The binder covers a mostly helical surface of a response regulator from Zetaproteobacteria, where a phenylalanine and several aliphatic side chains lie among polar and charged residues. The binder is a nanobody, and it meets this surface with its three CDR loops and part of its framework.

Target sequence: MEIKTLIIDDEDSVQSILAAFLNRYVTEKGMESNVESMSDPIQSLFELTTHGNQYQLILLDVRIPKLSGDEIYSSIEQVNPDILDRIMFVTGYPEDLHERFPDKTFNILQKPFRYNTFAEKLDALLKI

Starting nanobody: QVQLQESGGGLVQPGGSLRLSCAASGDLSNIFFLGWYRQSPGKQRELVATIFIFLSKPHVYSVKGRFTISRENAKNAWYLQMNSLKPEDTGVYYCHAFFRVRRESWGQGTQVTVSS

In silico complex, binder last:
């Protein structure tokens, strides 16, 4: 089984850590991953709008210059809502989401994170 | 129904510039983003530039820094300014609109040929 994943974060180091942790996770589960990374939030919104259904996992930073991750989420809610439950926010500031959306719950991986926390969050999101 | 018509294509020498225009008619009220794609000989159609216009302010993305997308709200038109053209930019250029109901409209295409 292959987990096609989009990582959206403007920091290369975070992209690399997430990709490495995901590779470890799928290897331990006897699965494979296919990872794409994007730093530009407008390109990311375009990808999620037009090809988002191909991804089983979307790792989305909140504080991105030009267009924040919560704005990307709100946009997708209006045009491609079927992929919303595949989104895990990766943020050092989870209160940004709670303050903006007090009536919603999200899948959140708080920065900084260790592998065990990453794996537990993926188990819950992927329901495996 | 929405209809899109490109204009401004043609033959240009390497290093030259062209400005493509897209004129739109019909019901444009639910456009999510607008854009330009191109198709080079033997290749798949690819994104060149896009504007997301339903957001609180327009957000643009262009694949190449030599190309700039812009919009004129009053005329239901958008443009692709192409500078420093290279032979690799040769192809058919399509204007494109994507709607919130996940429907798309495409123009018929305009040929751009960059050759000495």
């Amino acid at each position: 089984m292959e987990i096609k994943t989009l990582i959206i974060d403007d920091e290369d180091s975070v992209q690399s850590i997430l990709a490495a942790f995901l590779n470890r996770y799928v290897t331990e589960k006897g699965m494979e991953s296919n990872v794409e990374s994007m730093s530009d939030p407008i390109q990311s919104l375009f990808e999620l709008t037009t090809h988002g259904n191909q991804y089983q996992l979307i790792l989305l930073d909140v504080r991105i210059p030009k267009l924040s991750g919560d704005e990307i989420y709100s946009s997708i809610e209006q045009v491609n809502p079927d992929i919303l439950d595949r989104i895990m926010f990766v943020t050092g500031y989870p209160e940004d989401l709670h303050e903006r959306f007090p009536d919603k719950t999200f899948n959140i991986l708080q920065k900084p994170f260790r592998y065990n926390t990453f794996a537990e969050k993926l188990d819950a999101l992927l329901k495996i | 129904q929405v209809q899109l018509q490109e204009s401004g294509g043609g033959l240009v020498q390497p290093g030259g510039s062209l400005r493509l225009s897209c004129a739109a008619s019909g019901d444009l009220s639910n456009i999510f983003f607008l854009g330009w794609y191109r198709q080079s000989p033997g290749k798949q159609r690819e994104l060149v530039a896009t504007i997301f216009i339903f957001l609180s302010k327009p957000h643009v993305y262009s694949v190449k820094g030599r190309f700039t997308i812009s919009r004129e709200n009053a005329k239901n038109a958008w443009y692709l300014q192409m500078n420093s053209l290279k032979p690799e930019d040769t192809g058919v250029y399509y204007c494109h609109a994507f709607f919130r109901v996940r429907r798309e409209s495409w123009g018929q295409g305009t040929q751009v040929t960059v050759s000495s």

Residues are numbered sequentially along each chain, not by an antibody scheme. All structures and outcomes here are computed rather than measured, so they may not hold in reality. Each variant is made from the incumbent, the best design so far, and compared with it.

## Variant 1: F54E

Problem: What happens when F54E replaces an aromatic ring in the binder's CDR2 with an acid?

Solution: Computed binding goes up, and the variant becomes the incumbent. F54 rests against target Q78, whereas E54 has no lasting partner. Binder F33 shifts from target T50 to L45, binder F52 shifts from target F46 to L67, and binder L55 leaves L67. The benefit may come from this repacking rather than from the glutamate itself.

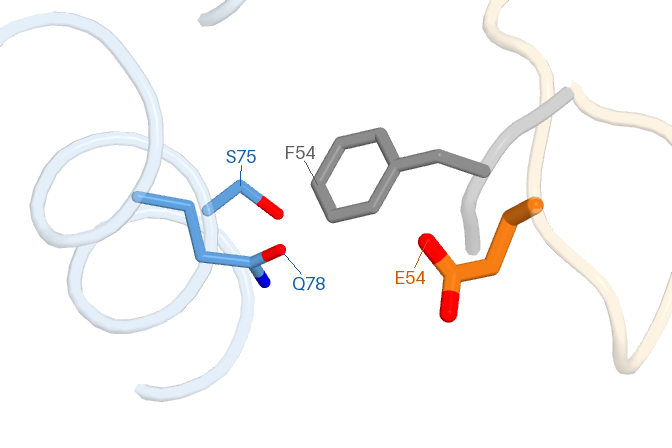
F54E beside target S75 and Q78, with the old side chain in gray, the new one in orange and target residues in blue. In every panel, a dashed line is a polar contact in that particular model; only those that persist from model to model count as bonds in the text.

## Variant 2: F33A

Problem: How does the design fare when F33A trims a CDR1 side chain to a methyl group?

Solution: It ranks far worse. F33 lies against target L45, F46 and T49, and with alanine the binder cannot be placed reliably. A methyl probably leaves too much of this hydrophobic patch uncovered.

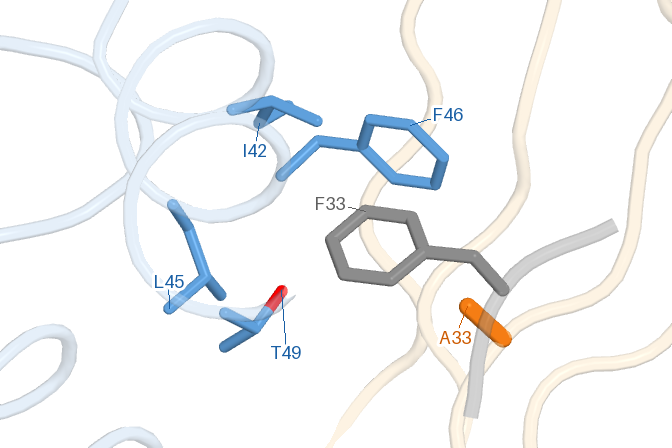
F33A with target I42, L45, F46 and T49.

## Variant 3: R100F and R102V

Problem: R100F and R102V make two charged CDR3 residues hydrophobic. What follows?

Solution: The predicted effect is strongly negative. In the incumbent, R100 hydrogen-bonds to target Q78, while R102 touches target V79 and hydrogen-bonds to N80. The variant has no dependable binding geometry. Neither new side chain can donate a hydrogen bond, a plausible cause, though the two mutations cannot be judged separately.

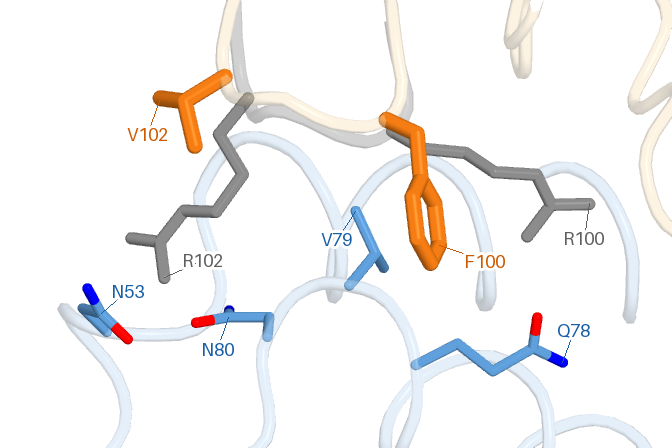
R100F and R102V, overlaid on the incumbent's pose, near target Q78, V79 and N80.

## Variant 4: F33A, T50K and H96R

Problem: What if F33A comes with two long, basic side chains, from T50K in CDR2 and H96R in CDR3?

Solution: Computed binding drops sharply, and no convincing complex emerges. Binder F33, T50 and H96 all contact target F46 in the incumbent. Bulky charges may fit poorly around that ring, but F33A alone is enough to cause a large loss.

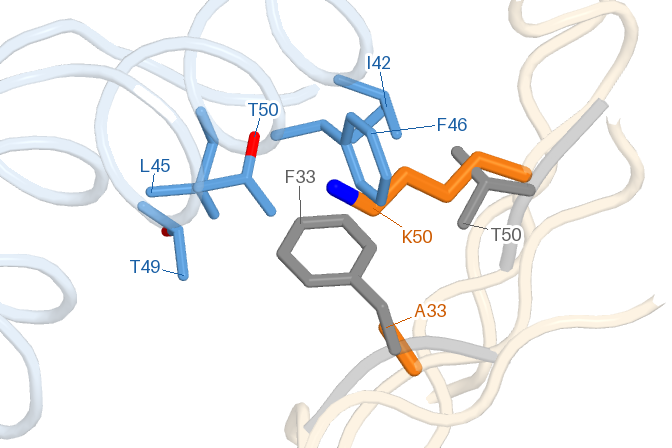
Binder F33A and T50K, overlaid on the incumbent's pose, near target I42, L45, F46 and T49.

## Variant 5: K57Y

Problem: What does K57Y do by exchanging a CDR2 charge for an aromatic ring?

Solution: The predicted effect is neutral, and K57 stays. Neither lysine nor tyrosine keeps in touch with the target, which probably explains the indifference.

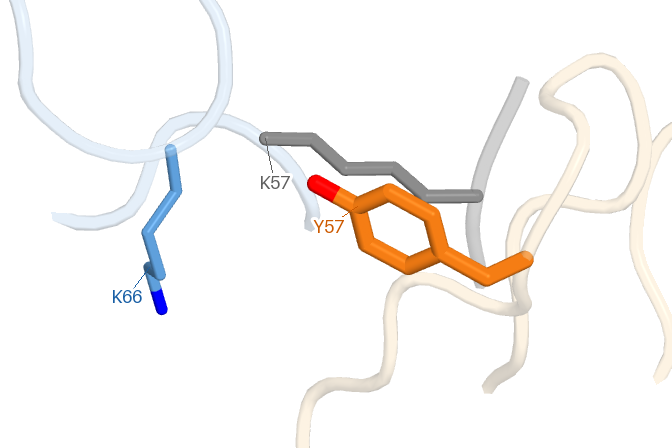
K57Y with target K66.

## Variant 6: F98L

Problem: F98L puts a smaller, branched hydrophobic residue in CDR3. How does the complex respond?

Solution: The mutation is predicted to stabilize the complex and is carried forward. L98 keeps the ring's contacts with target T49 and T50 and also reaches F46, suggesting a better fit of shape. Binder R102 settles against target T49 and N80 and trades its packing against V79 for a hydrogen bond to that residue's backbone. Binder F32 loses touch with target S75.

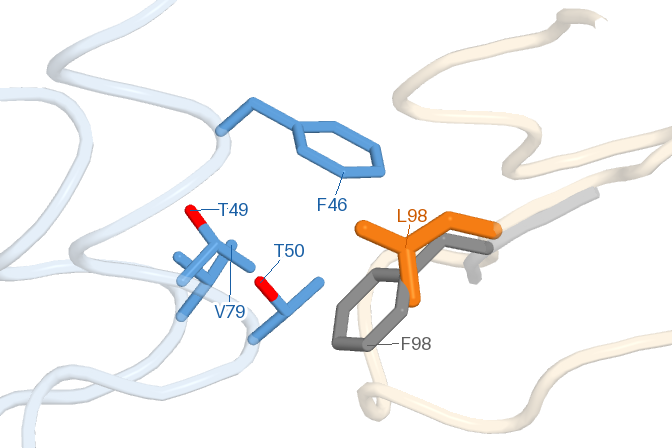
F98L among target F46, T49, T50 and V79.

## Variant 7: L98G and R102M

Problem: In CDR3, L98G removes a side chain and R102M removes a charge. What is their joint effect?

Solution: The variant is predicted to bind much more weakly, and its placement is uncertain. Glycine cannot reproduce leucine's packing against target F46, T49 and T50, and methionine cannot donate arginine's hydrogen bonds to target N80 and the V79 backbone. Either loss, or both, could be responsible.

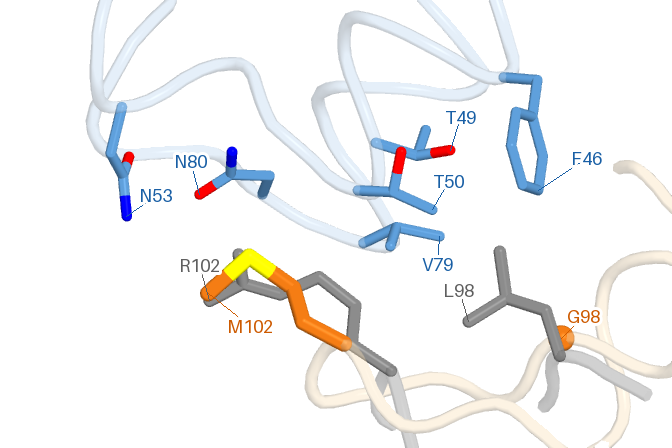
L98G and R102M with target F46, T49, T50, V79 and N80.

## Variant 8: F32Y, F33S and R102K

Problem: Where does a variant rank with F32Y and F33S in CDR1 and R102K in CDR3?

Solution: It ranks much worse, with no well-defined position on the target. In the incumbent, F32 meets target T49 and V79, F33 covers target L45 and F46, and R102 hydrogen-bonds to target V79 and N80. Losing the F33 ring is a likely cause, given F33A, although lysine may also be a poor substitute for arginine.

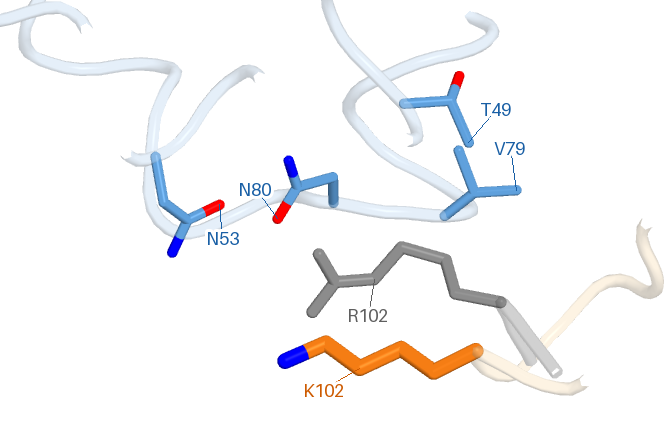
R102K, overlaid on the incumbent's pose, near target T49, N53, V79 and N80.

## Variant 9: F32Y and V101T

Problem: F32Y in CDR1 and V101T in CDR3 each introduce a hydroxyl. What comes of the pair?

Solution: The predicted effect is positive, and both mutations join the incumbent. Y32 touches target T49 and V79 just as F32 does, while binder position 101 has no persistent contact before or after. Binder R102 even loses its hydrogen bond to the target V79 backbone, so the contacts do not explain the gain.

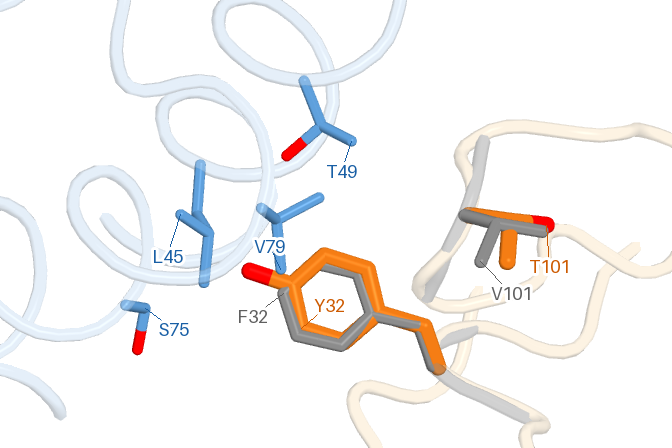
F32Y and V101T with target L45, T49, S75 and V79.

## Variant 10: T50L, E54Y and R102S

Problem: What results from T50L and E54Y in CDR2, together with R102S in CDR3?

Solution: Computed binding goes down. Binder T50 only grazes target I42 and F46, whereas L50 sits against F46, and Y54 brushes target E71 where E54 has no partner. However, S102 gives up arginine's contacts with target T49, V79 and N80, including the hydrogen bond to N80, and binder L98 leaves target T49 and T50. The CDR3 losses seem to outweigh anything gained in CDR2.

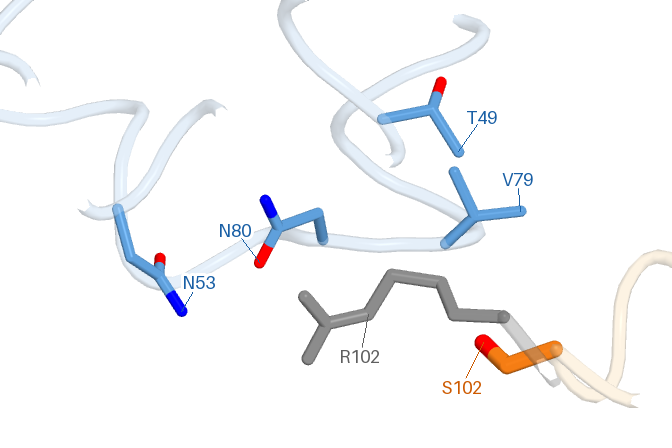
R102S with target T49, N53, V79 and N80.

## Variant 11: F52I

Problem: F52I turns a CDR2 ring into a branched aliphatic side chain. What is the effect?

Solution: It is predicted to destabilize the complex greatly. F52 spans target I42, L45 and L67, but I52 reaches only I42. Binder H59 picks up target L67, yet in the framework L47 loses target F46, and Y61 loses its packing and hydrogen bond with target Q43. Hydrophobicity alone appears insufficient here without the reach of a ring.

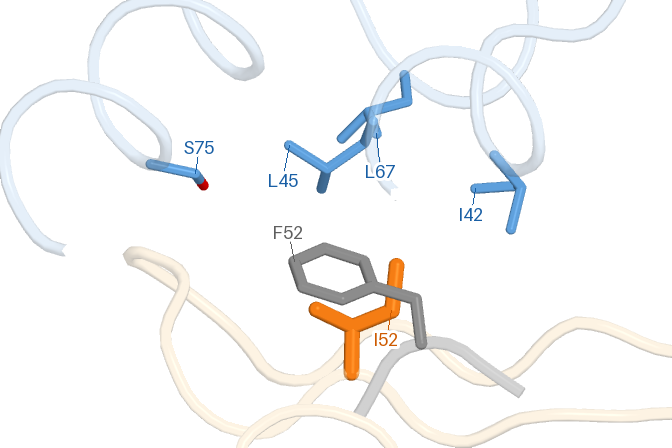
F52I with target I42, L45, L67 and S75.

## Variant 12: F52M, H96V and R102H

Problem: How does the binder fare with a flexible CDR2 side chain from F52M, plus H96V and R102H in CDR3?

Solution: It ranks far below the incumbent and yields no trustworthy arrangement. The mutations remove the ring lying on target I42, L45 and L67, the histidine against target F46, and the arginine hydrogen-bonded to target N80. With several parts of the interface disturbed at once, no single mutation can be blamed.

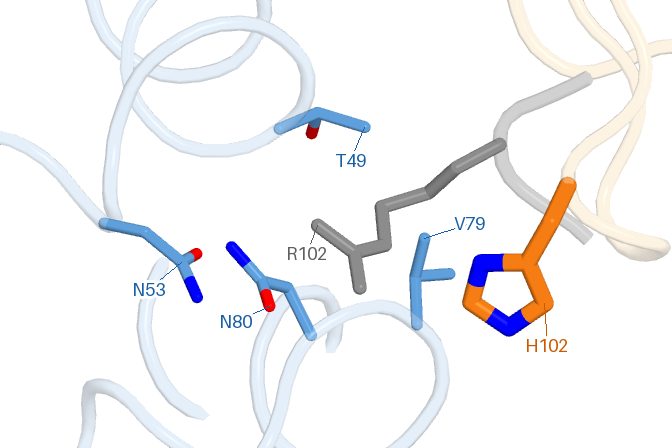
R102H, overlaid on the incumbent's pose, near target T49, N53, V79 and N80.

## Variant 13: Y32H, L98I and R100D

Problem: Y32H shrinks a CDR1 ring, while in CDR3 L98I moves a branch point and R100D reverses a charge. What happens?

Solution: Computed binding falls steeply, leaving the binder's position unresolved. In the incumbent, Y32 contacts target T49 and V79, L98 contacts target F46, T49 and T50, and R100 leans on target V79. A more polar ring, a different branching pattern or a short acid could each spoil this packing.

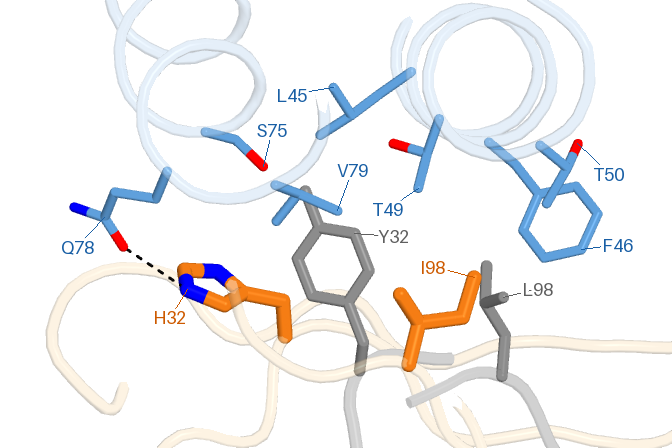
Y32H and L98I with target F46, T49, T50 and V79.

## Variant 14: Y32F, F52Y and P58D

Problem: Y32F takes a hydroxyl from CDR1, while F52Y adds one to CDR2 and P58D adds an acid. What is the net result?

Solution: The variant is predicted to bind more tightly and becomes the incumbent. Y52 keeps the ring's contacts with target I42, L45 and L67 and adds a hydrogen bond to S75. The restored F32 reaches target L45 as well as T49 and V79, and binder R102 regains its bond to the V79 backbone. Neither P58 nor D58 holds a target contact, and binder E54 now lies near the like-charged target E71. The S75 bond is an appealing explanation, but no variant isolates it.

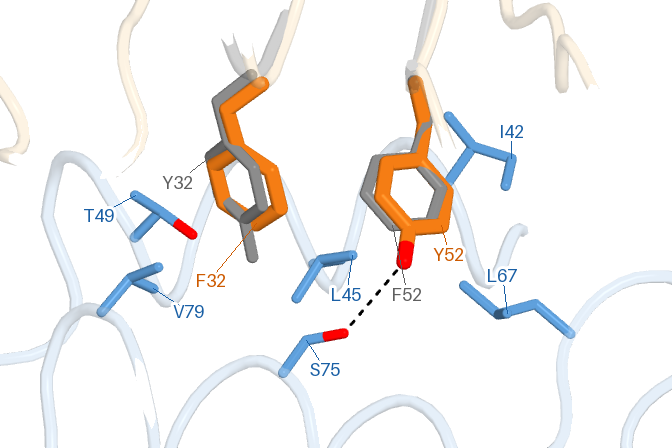
F52Y and Y32F with target I42, L45, T49, L67, S75 and V79.

## Variant 15: R100K

Problem: What changes when R100K swaps one basic CDR3 residue for another?

Solution: The variant ranks about the same, so R100 remains. Both side chains rest on target V79, presumably through the aliphatic stem they have in common.

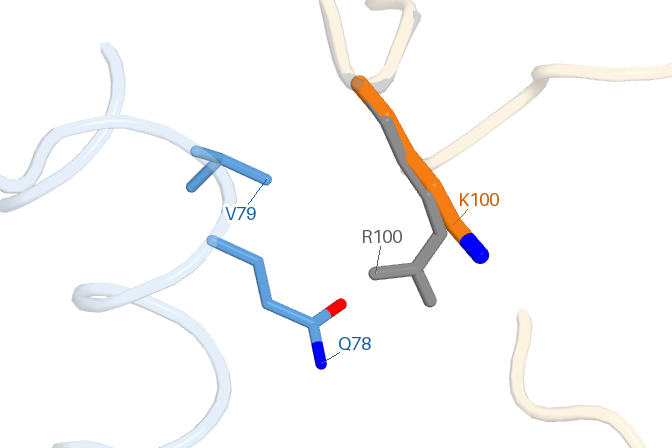
R100K with target Q78 and V79.

## The resulting design

Variant 14 is the best design overall and ranks far better than the start. It carries F52Y, F54E, P58D, F98L and V101T, with position 32 back at phenylalanine.

Final sequence: QVQLQESGGGLVQPGGSLRLSCAASGDLSNIFFLGWYRQSPGKQRELVATIYIELSKDHVYSVKGRFTISRENAKNAWYLQMNSLKPEDTGVYYCHALFRTRRESWGQGTQVTVSS

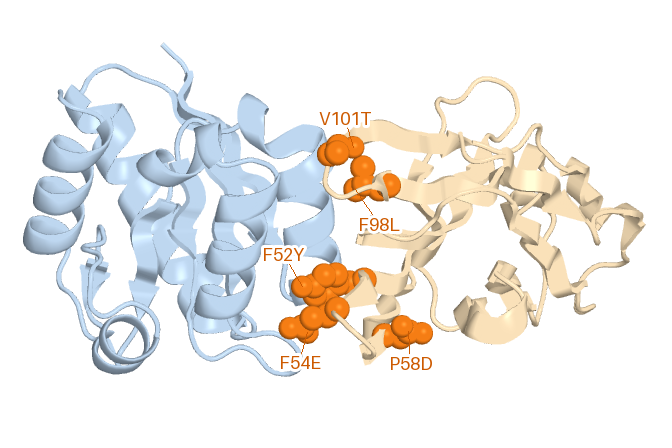
The whole final complex, with the target in pale blue, the binder in pale orange and side chains that differ from the start as orange spheres.

The predictions favor a binder that covers target I42, L45, F46 and L67 with well-fitted hydrophobic side chains and hydrogen-bonds to the polar groups nearby. The clearest preferences are for aromatic rings at binder positions 33 and 52, where Y52 can also reach target S75, and for leucine over phenylalanine at 98. Binder position 32 accepts phenylalanine or tyrosine against target T49 and V79. Binder Y37, L47 and H96 surround target F46, while binder H59 and Y61 cover target I42, though none of these is tested alone.

Arginine appears preferred at binder position 102, where it bonds to target N80 and the V79 backbone: every variant replacing it ranks worse, although each carries other mutations. There is more freedom at binder position 57, and position 100 takes either arginine or lysine. The predictions argue against shrinking the rings at 33 and 52 and, less directly, against stripping the side chain from 98 or crowding target F46 with long, charged residues.